# Mutating a nanobody against a clostridial FeS cluster biogenesis protein

A phenylalanine on a short helix is the landmark of this site on the FeS cluster biogenesis domain-containing protein from Clostridia. Beside it lie a leucine and several strands bearing both hydrophobic and charged side chains.

Target: MKVIASREAIEYLKDYLKDKEKNAVRFQLCEVCCGTAEMEMVYDRQKDDDECYELEGIKFVASKDFSFLVGNVYIEKTEHGVDIKKNYNY

Starting nanobody: QVQLQESGGGLVQAGGSLRLSCAASGSISDLYAVDWDRQAPGKQRELVATILDDGSIRYADSVKGRFTISRDNAKNTVYLQMNSLKPEDTAVYYCNAYRFDEGGRLKAYWGQGTQVTVSS

Structure prediction before any mutation:
């Protein structure tokens, strides 16, 4: 698991998370309808069995089993926050 | 959307072998990853093996050296070769497929499962 982010996304996350108890960004699968799921980012605390990737003081976490599927993640600033833009070949 | 069909389960003696197959409705060359997980009665679902589109593979510690995941793009099928089977391997085995949508979001799909029973 590796994460890169635009400068704007890094600055947003640093500011948003600095005083939060849930100060990590977690990648996880969220079940949608009809027997499907999609990856989402949620704010959470780091857990003891997480894999952690740190980018400029921001913690990105996933469970040991899921982190293998996360791969390389590119995060961009959006109008109201940040979102994933996966790019396997930068 | 991806539809998956598992097959190859059955009853086998301890020390025996089985080969599970996962056939996909779309091309498996378009998938980012396929994994197998399993669920035994009264237990949580656990990961068994994962294969990525770049050929990277991961196994659970409990199956390393006994199980082999592979894919055959010509047959549009992912396999789980299970050797040296133990009663502890008894479970329903599920095939899961993963792809990225146009927005770069990882999507997951799963099949109905196939029963594997290992007698002592």
């Amino acid at each position: 698991m590796k994460v890169i982010a635009s400068r704007e996304a890094i600055e947003y996350l640093k500011d948003y998370l600095k005083d939060k108890e849930k100060n990590a960004v977690r990648f996880q699968l969220c079940e949608v309808c009809c027997g499907t799921a999609e990856m989402e980012m949620v704010y959470d605390r780091q857990k003891d069995d997480d894999e952690c990737y740190e980018l400029e003081g921001i913690k990105f976490v996933a469970s040991k089993d899921f982190s293998f599927l996360v791969g390389n993640v590119y995060i961009e600033k959006t109008e109201h926050g940040v979102d994933i833009k996966k790019n396997y070949n930068y | 959307q991806v539809q998956l069909q598992e097959s190859g389960g059955g009853l086998v003696q301890a020390g025996g072998s089985l080969r599970l197959s996962c056939a996909a409705s779309g091309s498996i060359s378009d998938l980012y990853a396929v994994d197998w997980d399993r669920q035994a009665p009264g237990k949580q679902r656990e990961l068994v093996a994962t294969i990525l589109d770049d050929g990277s593979i991961r196994y659970a510690d409990s199956v390393k050296g006994r199980f082999t995941i592979s894919r055959d793009n010509a047959k549009n099928t992912v396999y789980l070769q299970m050797n040296s089977l133990k009663p502890e391997d008894t479970a329903v085995y599920y095939c899961n497929a993963y792809r990225f949508d146009e927005g770069g979001r990882l999507k997951a799909y799963w099949g109905q499962g196939t029963q594997v029973t290992v007698s002592s």

Every structure and outcome here came from prediction, and none from the bench. Numbering is sequential along each chain, without an antibody scheme. Mutated residues are the binder's, and their contact partners are the target's. Each step was compared with the template, the best design up to that point.

## Step 1: R58S and R105E

Arg58 in CDR2 hydrogen-bonded to the Lys64 backbone and lay against Phe68. Arg105 in CDR3 touched Glu38, bonded to the Met39 backbone and salt-bridged Asp83. Predicted recognition was far poorer than the template's. No reliable pose emerged, and a glutamate between two acids was plausibly repelled.

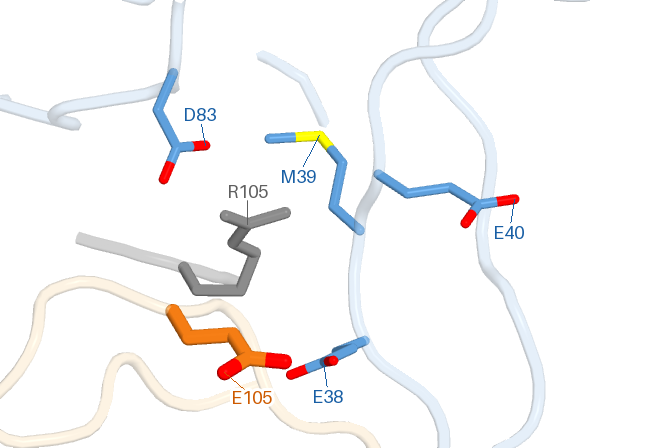
R105E overlaid on the earlier pose near Glu38 and Asp83, with the old side chain gray, the new orange and the target blue. Here and below, any dashes link polar atoms that lie close in one sampled model; the text follows the consensus of the predictions, so the two can differ.

## Step 2: S56G and F100W

Ser56 rested on Phe68, while Phe100 in CDR3 had no consistent partner. Together the mutations improved predicted affinity and entered the template. Gly56 only grazed Phe68, but Trp100 reached Met39, Val73, Ile84 and Lys86. The larger ring probably covered more nonpolar surface, though its effect was not isolated.

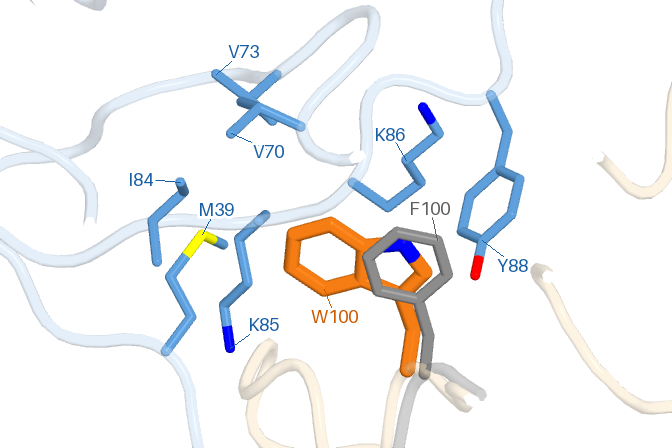
F100W with Met39, Val73, Ile84 and Lys86.

## Step 3: G56L, G103S and L106V

Gly56 skimmed Phe68, Gly103's backbone bonded to Lys85, and Leu106 paired backbones with Met39 while touching Met39 and Leu69. The variant appeared much worse at binding in the model. Its placement was uncertain, leaving the cause unclear.

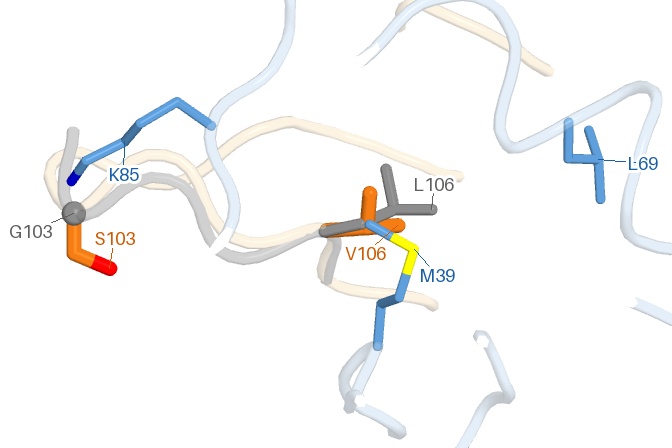
L106V and G103S with Met39, Leu69 and Lys85.

## Step 4: Y32F and G103D

Tyr32 in CDR1 touched and hydrogen-bonded to both Leu69 and Lys86, while Gly103 bonded to Lys85. Predicted affinity fell sharply. There was no dependable pose, but phenylalanine lacks tyrosine's hydrogen-bonding hydroxyl, which may have mattered.

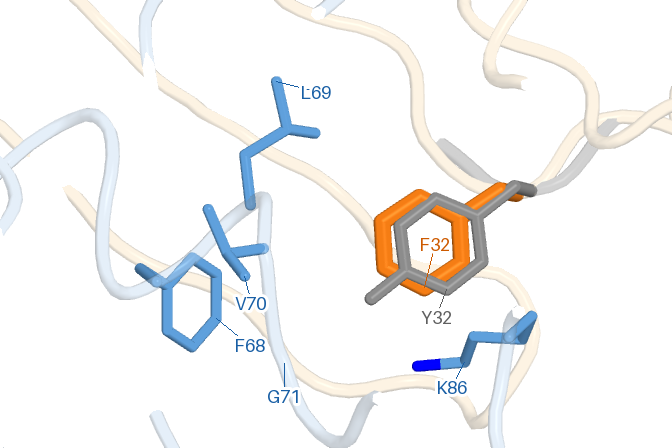
Y32F overlaid on the earlier pose near Leu69 and Lys86.

## Step 5: Y32H, G103E and R105H

Tyr32 and Gly103 began as above, and Arg105 now salt-bridged Glu38. Binding was expected to increase, and all three mutations were carried forward. His32 kept the Leu69 backbone bond, Glu103 kept the Lys85 bond, and His105 bonded to Asp83. Binder Gly104 also paired backbones with Lys86. Histidine's compact, hydrogen-bonding ring may have suited both sites.

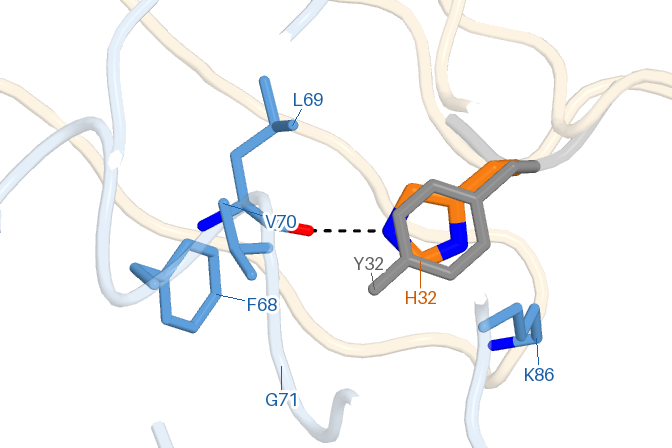
Y32H with Leu69 and Lys86.

## Step 6: R58I, H105I and A108F

Arg58 engaged Lys64, Asp65 and Phe68, and His105 bonded to Asp83. Ala108 in CDR3 touched Leu29 and paired backbones with Ala37. The prediction was a severe impairment. No pose was trustworthy, although isoleucine side chains cannot hydrogen-bond to aspartates and phenylalanine may have crowded the strand.

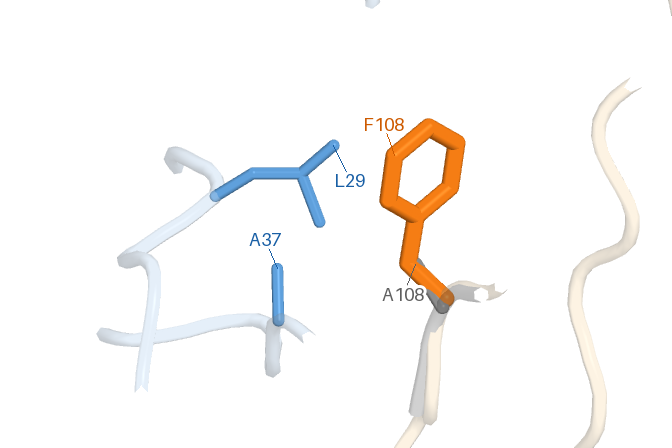
A108F with Leu29 and Ala37.

## Step 7: H32Y and W100F

His32 bonded to the Leu69 backbone, and Trp100 lay against Met39, Lys85 and Lys86. Modelled recognition was much poorer. Tyr32 retained the bond, but Phe100 merely brushed Tyr88, suggesting that the smaller ring could not replace the indole.

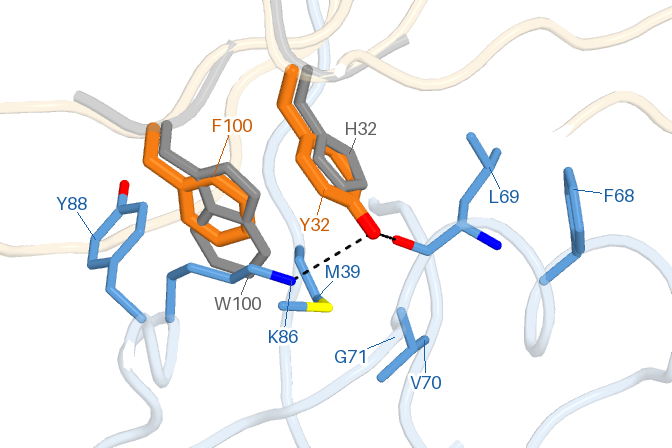
H32Y and W100F with Met39, Leu69, Lys86 and Tyr88.

## Step 8: T50M and L106N

Thr50 in CDR2 touched Phe68, and Leu106 sat against Met39 and Phe66. Predicted affinity was badly compromised. The complex had no convincing pose, perhaps because a polar amide suited that greasy patch poorly.

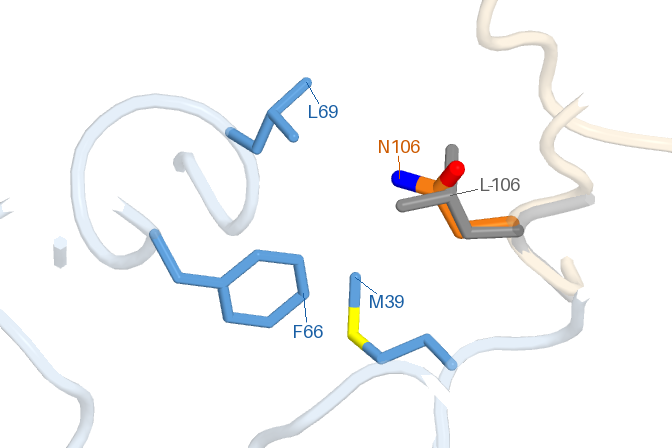
L106N with Met39, Phe66 and Leu69.

## Step 9: R58Q and Y109D

Arg58 salt-bridged Asp65 and contacted Lys64 and Phe68, while Tyr109 in CDR3 covered Thr36. The model left this variant worse at binding. Gln58 kept only Phe68, and Asp109 hardly reached Gly35 and Thr36. Losing the charge pair or the ring could explain it.

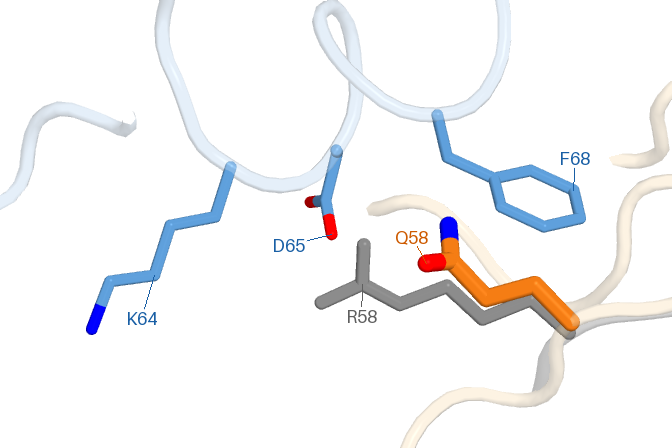
R58Q with Lys64, Asp65 and Phe68.

## Step 10: D35N and L106V

Asp35 in CDR1 grazed Leu69, and Leu106 touched Met39 and Phe66. Computed affinity dropped steeply. Asn35 still only grazed Leu69, while Val106 held Met39 but missed Phe66, and binder Trp100 lost Met39. The shorter valine may have underfilled the patch.

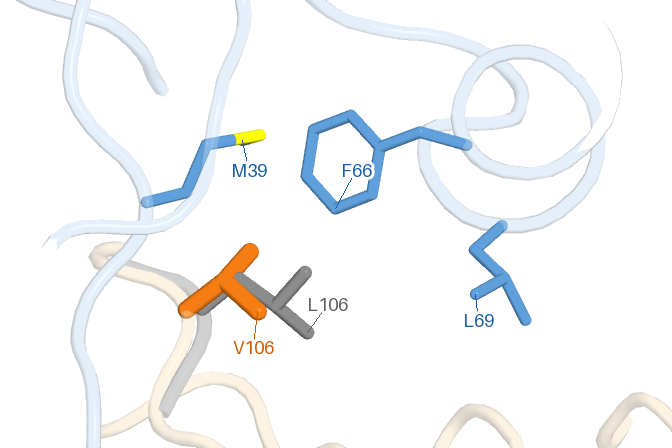
L106V with Met39 and Phe66.

## Step 11: V34M, D35S and E102S

Val34 in CDR1 and Glu102 in CDR3 had no steady partners, and Asp35 skimmed Leu69. Binding was expected to increase greatly, and this became the template. None of the new side chains made steady contact, but binder Leu47 gained Phe66 and Leu69, and binder Thr50 gained Leu69. Arg58 of the binder lost its Lys64 backbone bond. The benefit was presumably indirect, perhaps from removing charge near the hydrophobic helix, and no mutation could be credited alone.

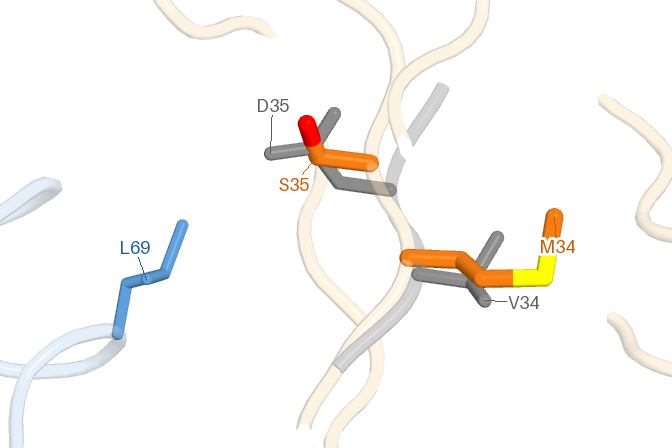
D35S and V34M with Leu69.

## Step 12: R58K and Y98E

Arg58 salt-bridged Asp65 and touched Lys64 and Phe68, while Tyr98 in CDR3 leaned on Leu69. A major impairment was predicted. Lys58 touched Asp65 and Phe68 without the salt bridge, and Glu98 put a charge against Leu69. Either may have disturbed the helix contacts, since binder Leu47 and Thr50 lost their recent gains.

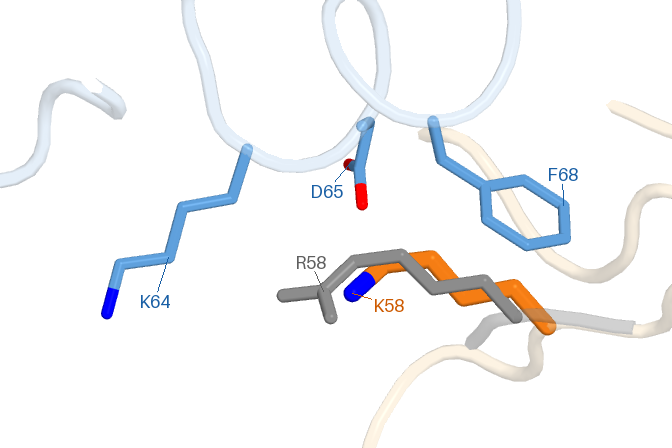
R58K with Lys64, Asp65 and Phe68.

## Step 13: A108L and Y109W

Ala108 touched Leu29 and paired with Ala37, and Tyr109 covered Thr36. Predicted recognition was far poorer. Both replacements kept those contacts, but binder Leu47 lost Phe66 and Leu69, and Thr50 lost Leu69. Added bulk at the strand may have shifted the nanobody on the helix.

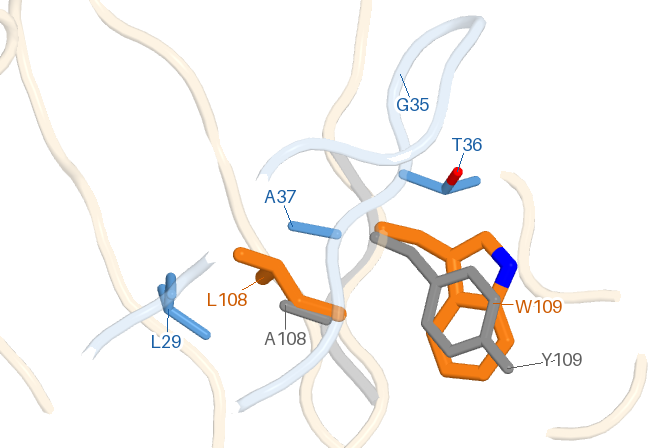
A108L and Y109W with Leu29, Thr36 and Ala37.

## Step 14: G104E, A108M and Y109N

Gly104 paired backbones with Lys86, with Ala108 and Tyr109 placed as before. Modelled affinity was compromised. The backbone bonds survived, Glu104 added Lys85 and Tyr88, and Asn109 still touched Thr36. However, binder Leu47 again lost Phe66 and Leu69, possibly because Met108 needed more room.

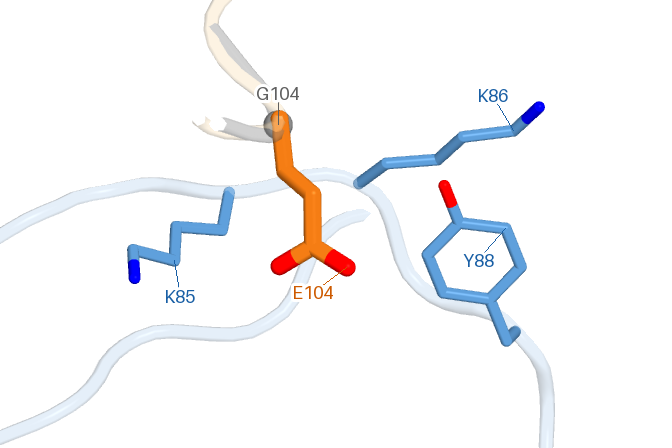
G104E with Lys85, Lys86 and Tyr88.

## Step 15: I57V, W100F and E103Y

Ile57 in CDR2 grazed Phe68, Glu103 grazed Lys85, and Trp100 lay against Met39, Lys85 and Lys86. The variant appeared worse at binding in the model. Val57 changed little and Tyr103 paired backbones with Lys86, but Phe100 touched only Val70. The missing indole was again a plausible cause.

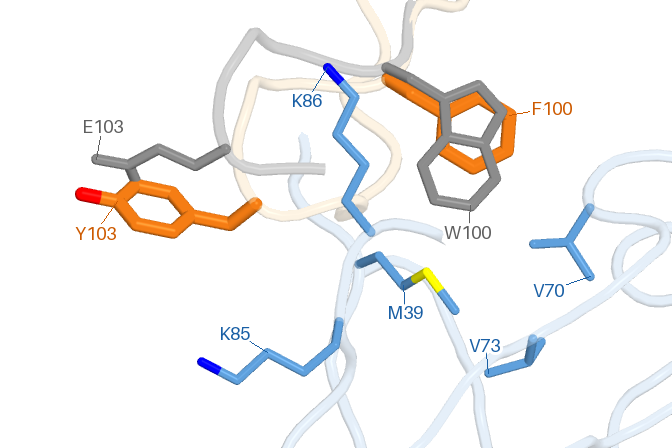
W100F and E103Y with Met39, Val70, Lys85 and Lys86.

## Step 16: G56F, H105F and A108P

Gly56 skimmed Phe68, His105 bonded to Asp83, and Ala108 paired with Ala37. Predicted affinity plunged. No credible pose remained, possibly because proline lacks the backbone NH used in strand pairing and phenylalanine cannot hydrogen-bond to Asp83.

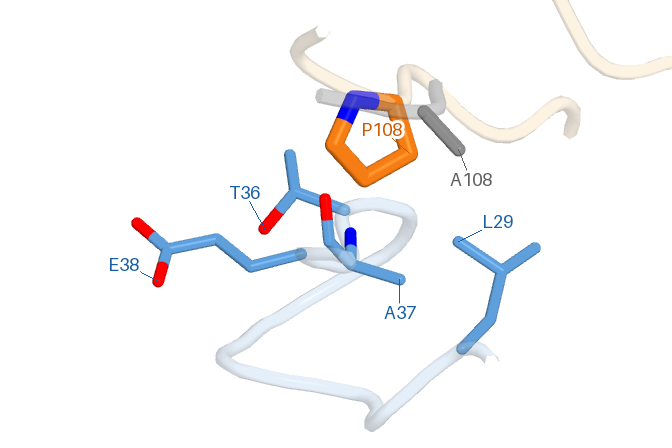
A108P overlaid on the earlier pose near Leu29 and Ala37.

## Step 17: H32W, T50F and L106W

His32 bonded to Leu69, Thr50 touched Phe68 and Leu69, and Leu106 paired with Met39. Binding was expected to decrease greatly. Trp32 touched Leu69 without the bond, and Phe50 lost Phe68. Trp106 spread across Glu38, Met39 and Phe66 and bonded to Leu69, but lost the Met39 backbone pairing. The rings were probably too bulky together.

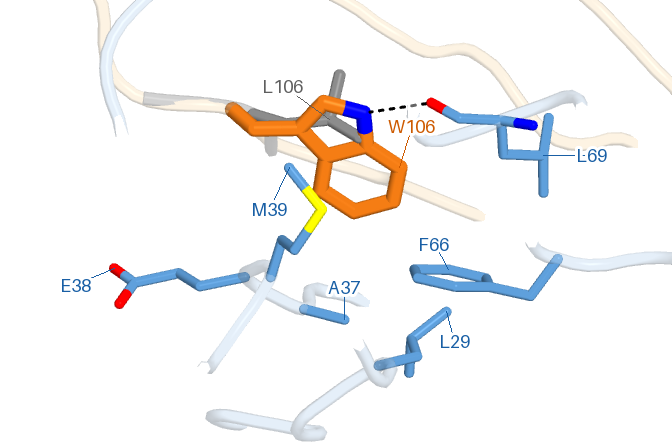
L106W with Glu38, Met39, Phe66 and Leu69.

## Step 18: M34V, G56S and H105R

Met34 had no steady partner, Gly56 skimmed Phe68, and His105 bonded to Asp83. These reversions brought a large predicted impairment. Val34 still lacked a partner, Ser56 regained Phe68, and Arg105 salt-bridged Glu38 and Asp83. Those gains may not have offset binder Leu47 and Thr50 losing their hold on Leu69.

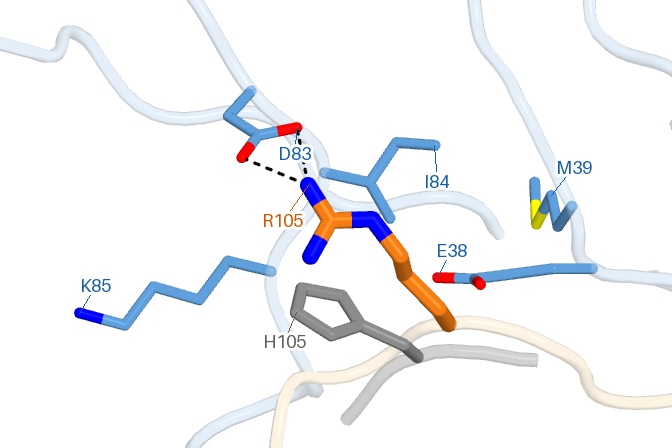
H105R with Glu38 and Asp83.

## Step 19: H32F, L52Y and W100F

His32 bonded to Leu69, Leu52 in CDR2 touched Phe68, and Trp100 covered Met39, Lys85 and Lys86. Modelled recognition was far poorer. Phe32 moved to Asn89 and Phe100 to Asn87 and Asn89, while Tyr52 bonded to the Phe68 backbone and touched Tyr90. The loops apparently traded their anchors for the target's tail.

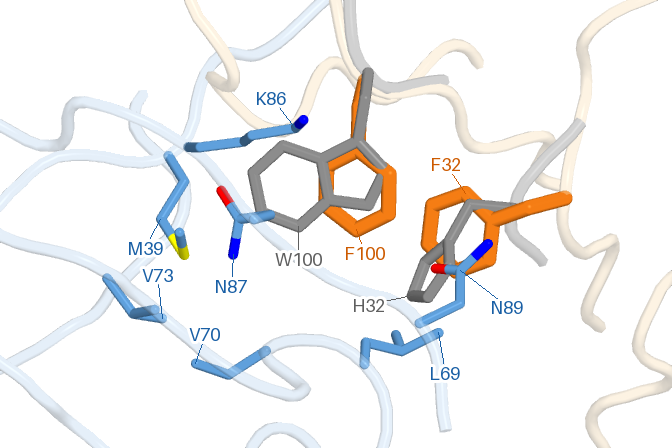
W100F and H32F with Met39, Leu69, Asn87 and Asn89.

## What the target wants from a binder

The best design came from step 11 and carried Y32H, V34M, D35S, S56G, F100W, E102S, G103E and R105H. It was predicted to bind far better than the start, with a confidently modelled interface.

Final nanobody: QVQLQESGGGLVQAGGSLRLSCAASGSISDLHAMSWDRQAPGKQRELVATILDDGGIRYADSVKGRFTISRDNAKNTVYLQMNSLKPEDTAVYYCNAYRWDSEGHLKAYWGQGTQVTVSS

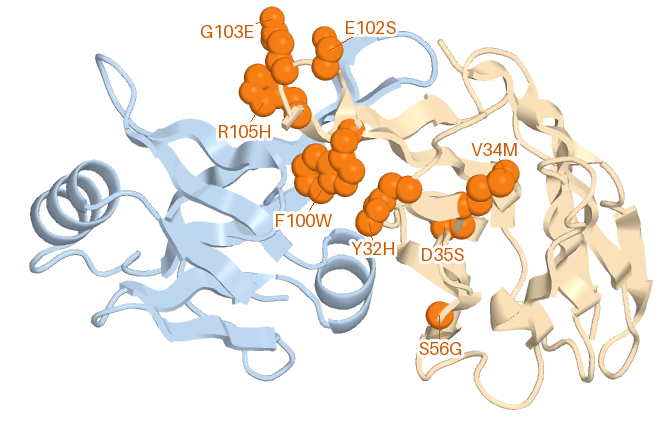
The final complex, with the target pale blue, the binder pale orange and the changed side chains as orange spheres.

At the target's helix, the predictions favored modest, uncharged side chains around Phe66, Phe68 and Leu69, supplied by binder Leu47, Thr50 and Leu52, with Tyr98 alongside. They also favored a hydrogen-bond donor at binder position 32 for the Leu69 backbone, and Arg58 opposite Asp65.

Along the target's strands, they favored backbone pairing from binder Gly104, Leu106, Ala108 and Trp110 to Lys86, Met39, Ala37 and Gly35, respectively. The preferred side chains were tryptophan at 100 over Met39, Lys85 and Lys86, histidine at 105 facing Asp83, leucine at 106 and a small alanine at 108. Binder Lys107 salt-bridged Glu38, but was never varied.

The predictions disfavored designs that replaced Arg58, shrank Trp100, enlarged position 50 or 108, or put acidic or nonpolar residues at 105. Since mutations always came in groups, these preferences remain inferences. Extra local contacts repeatedly failed to help when binder Leu47 lost its grip on the helix.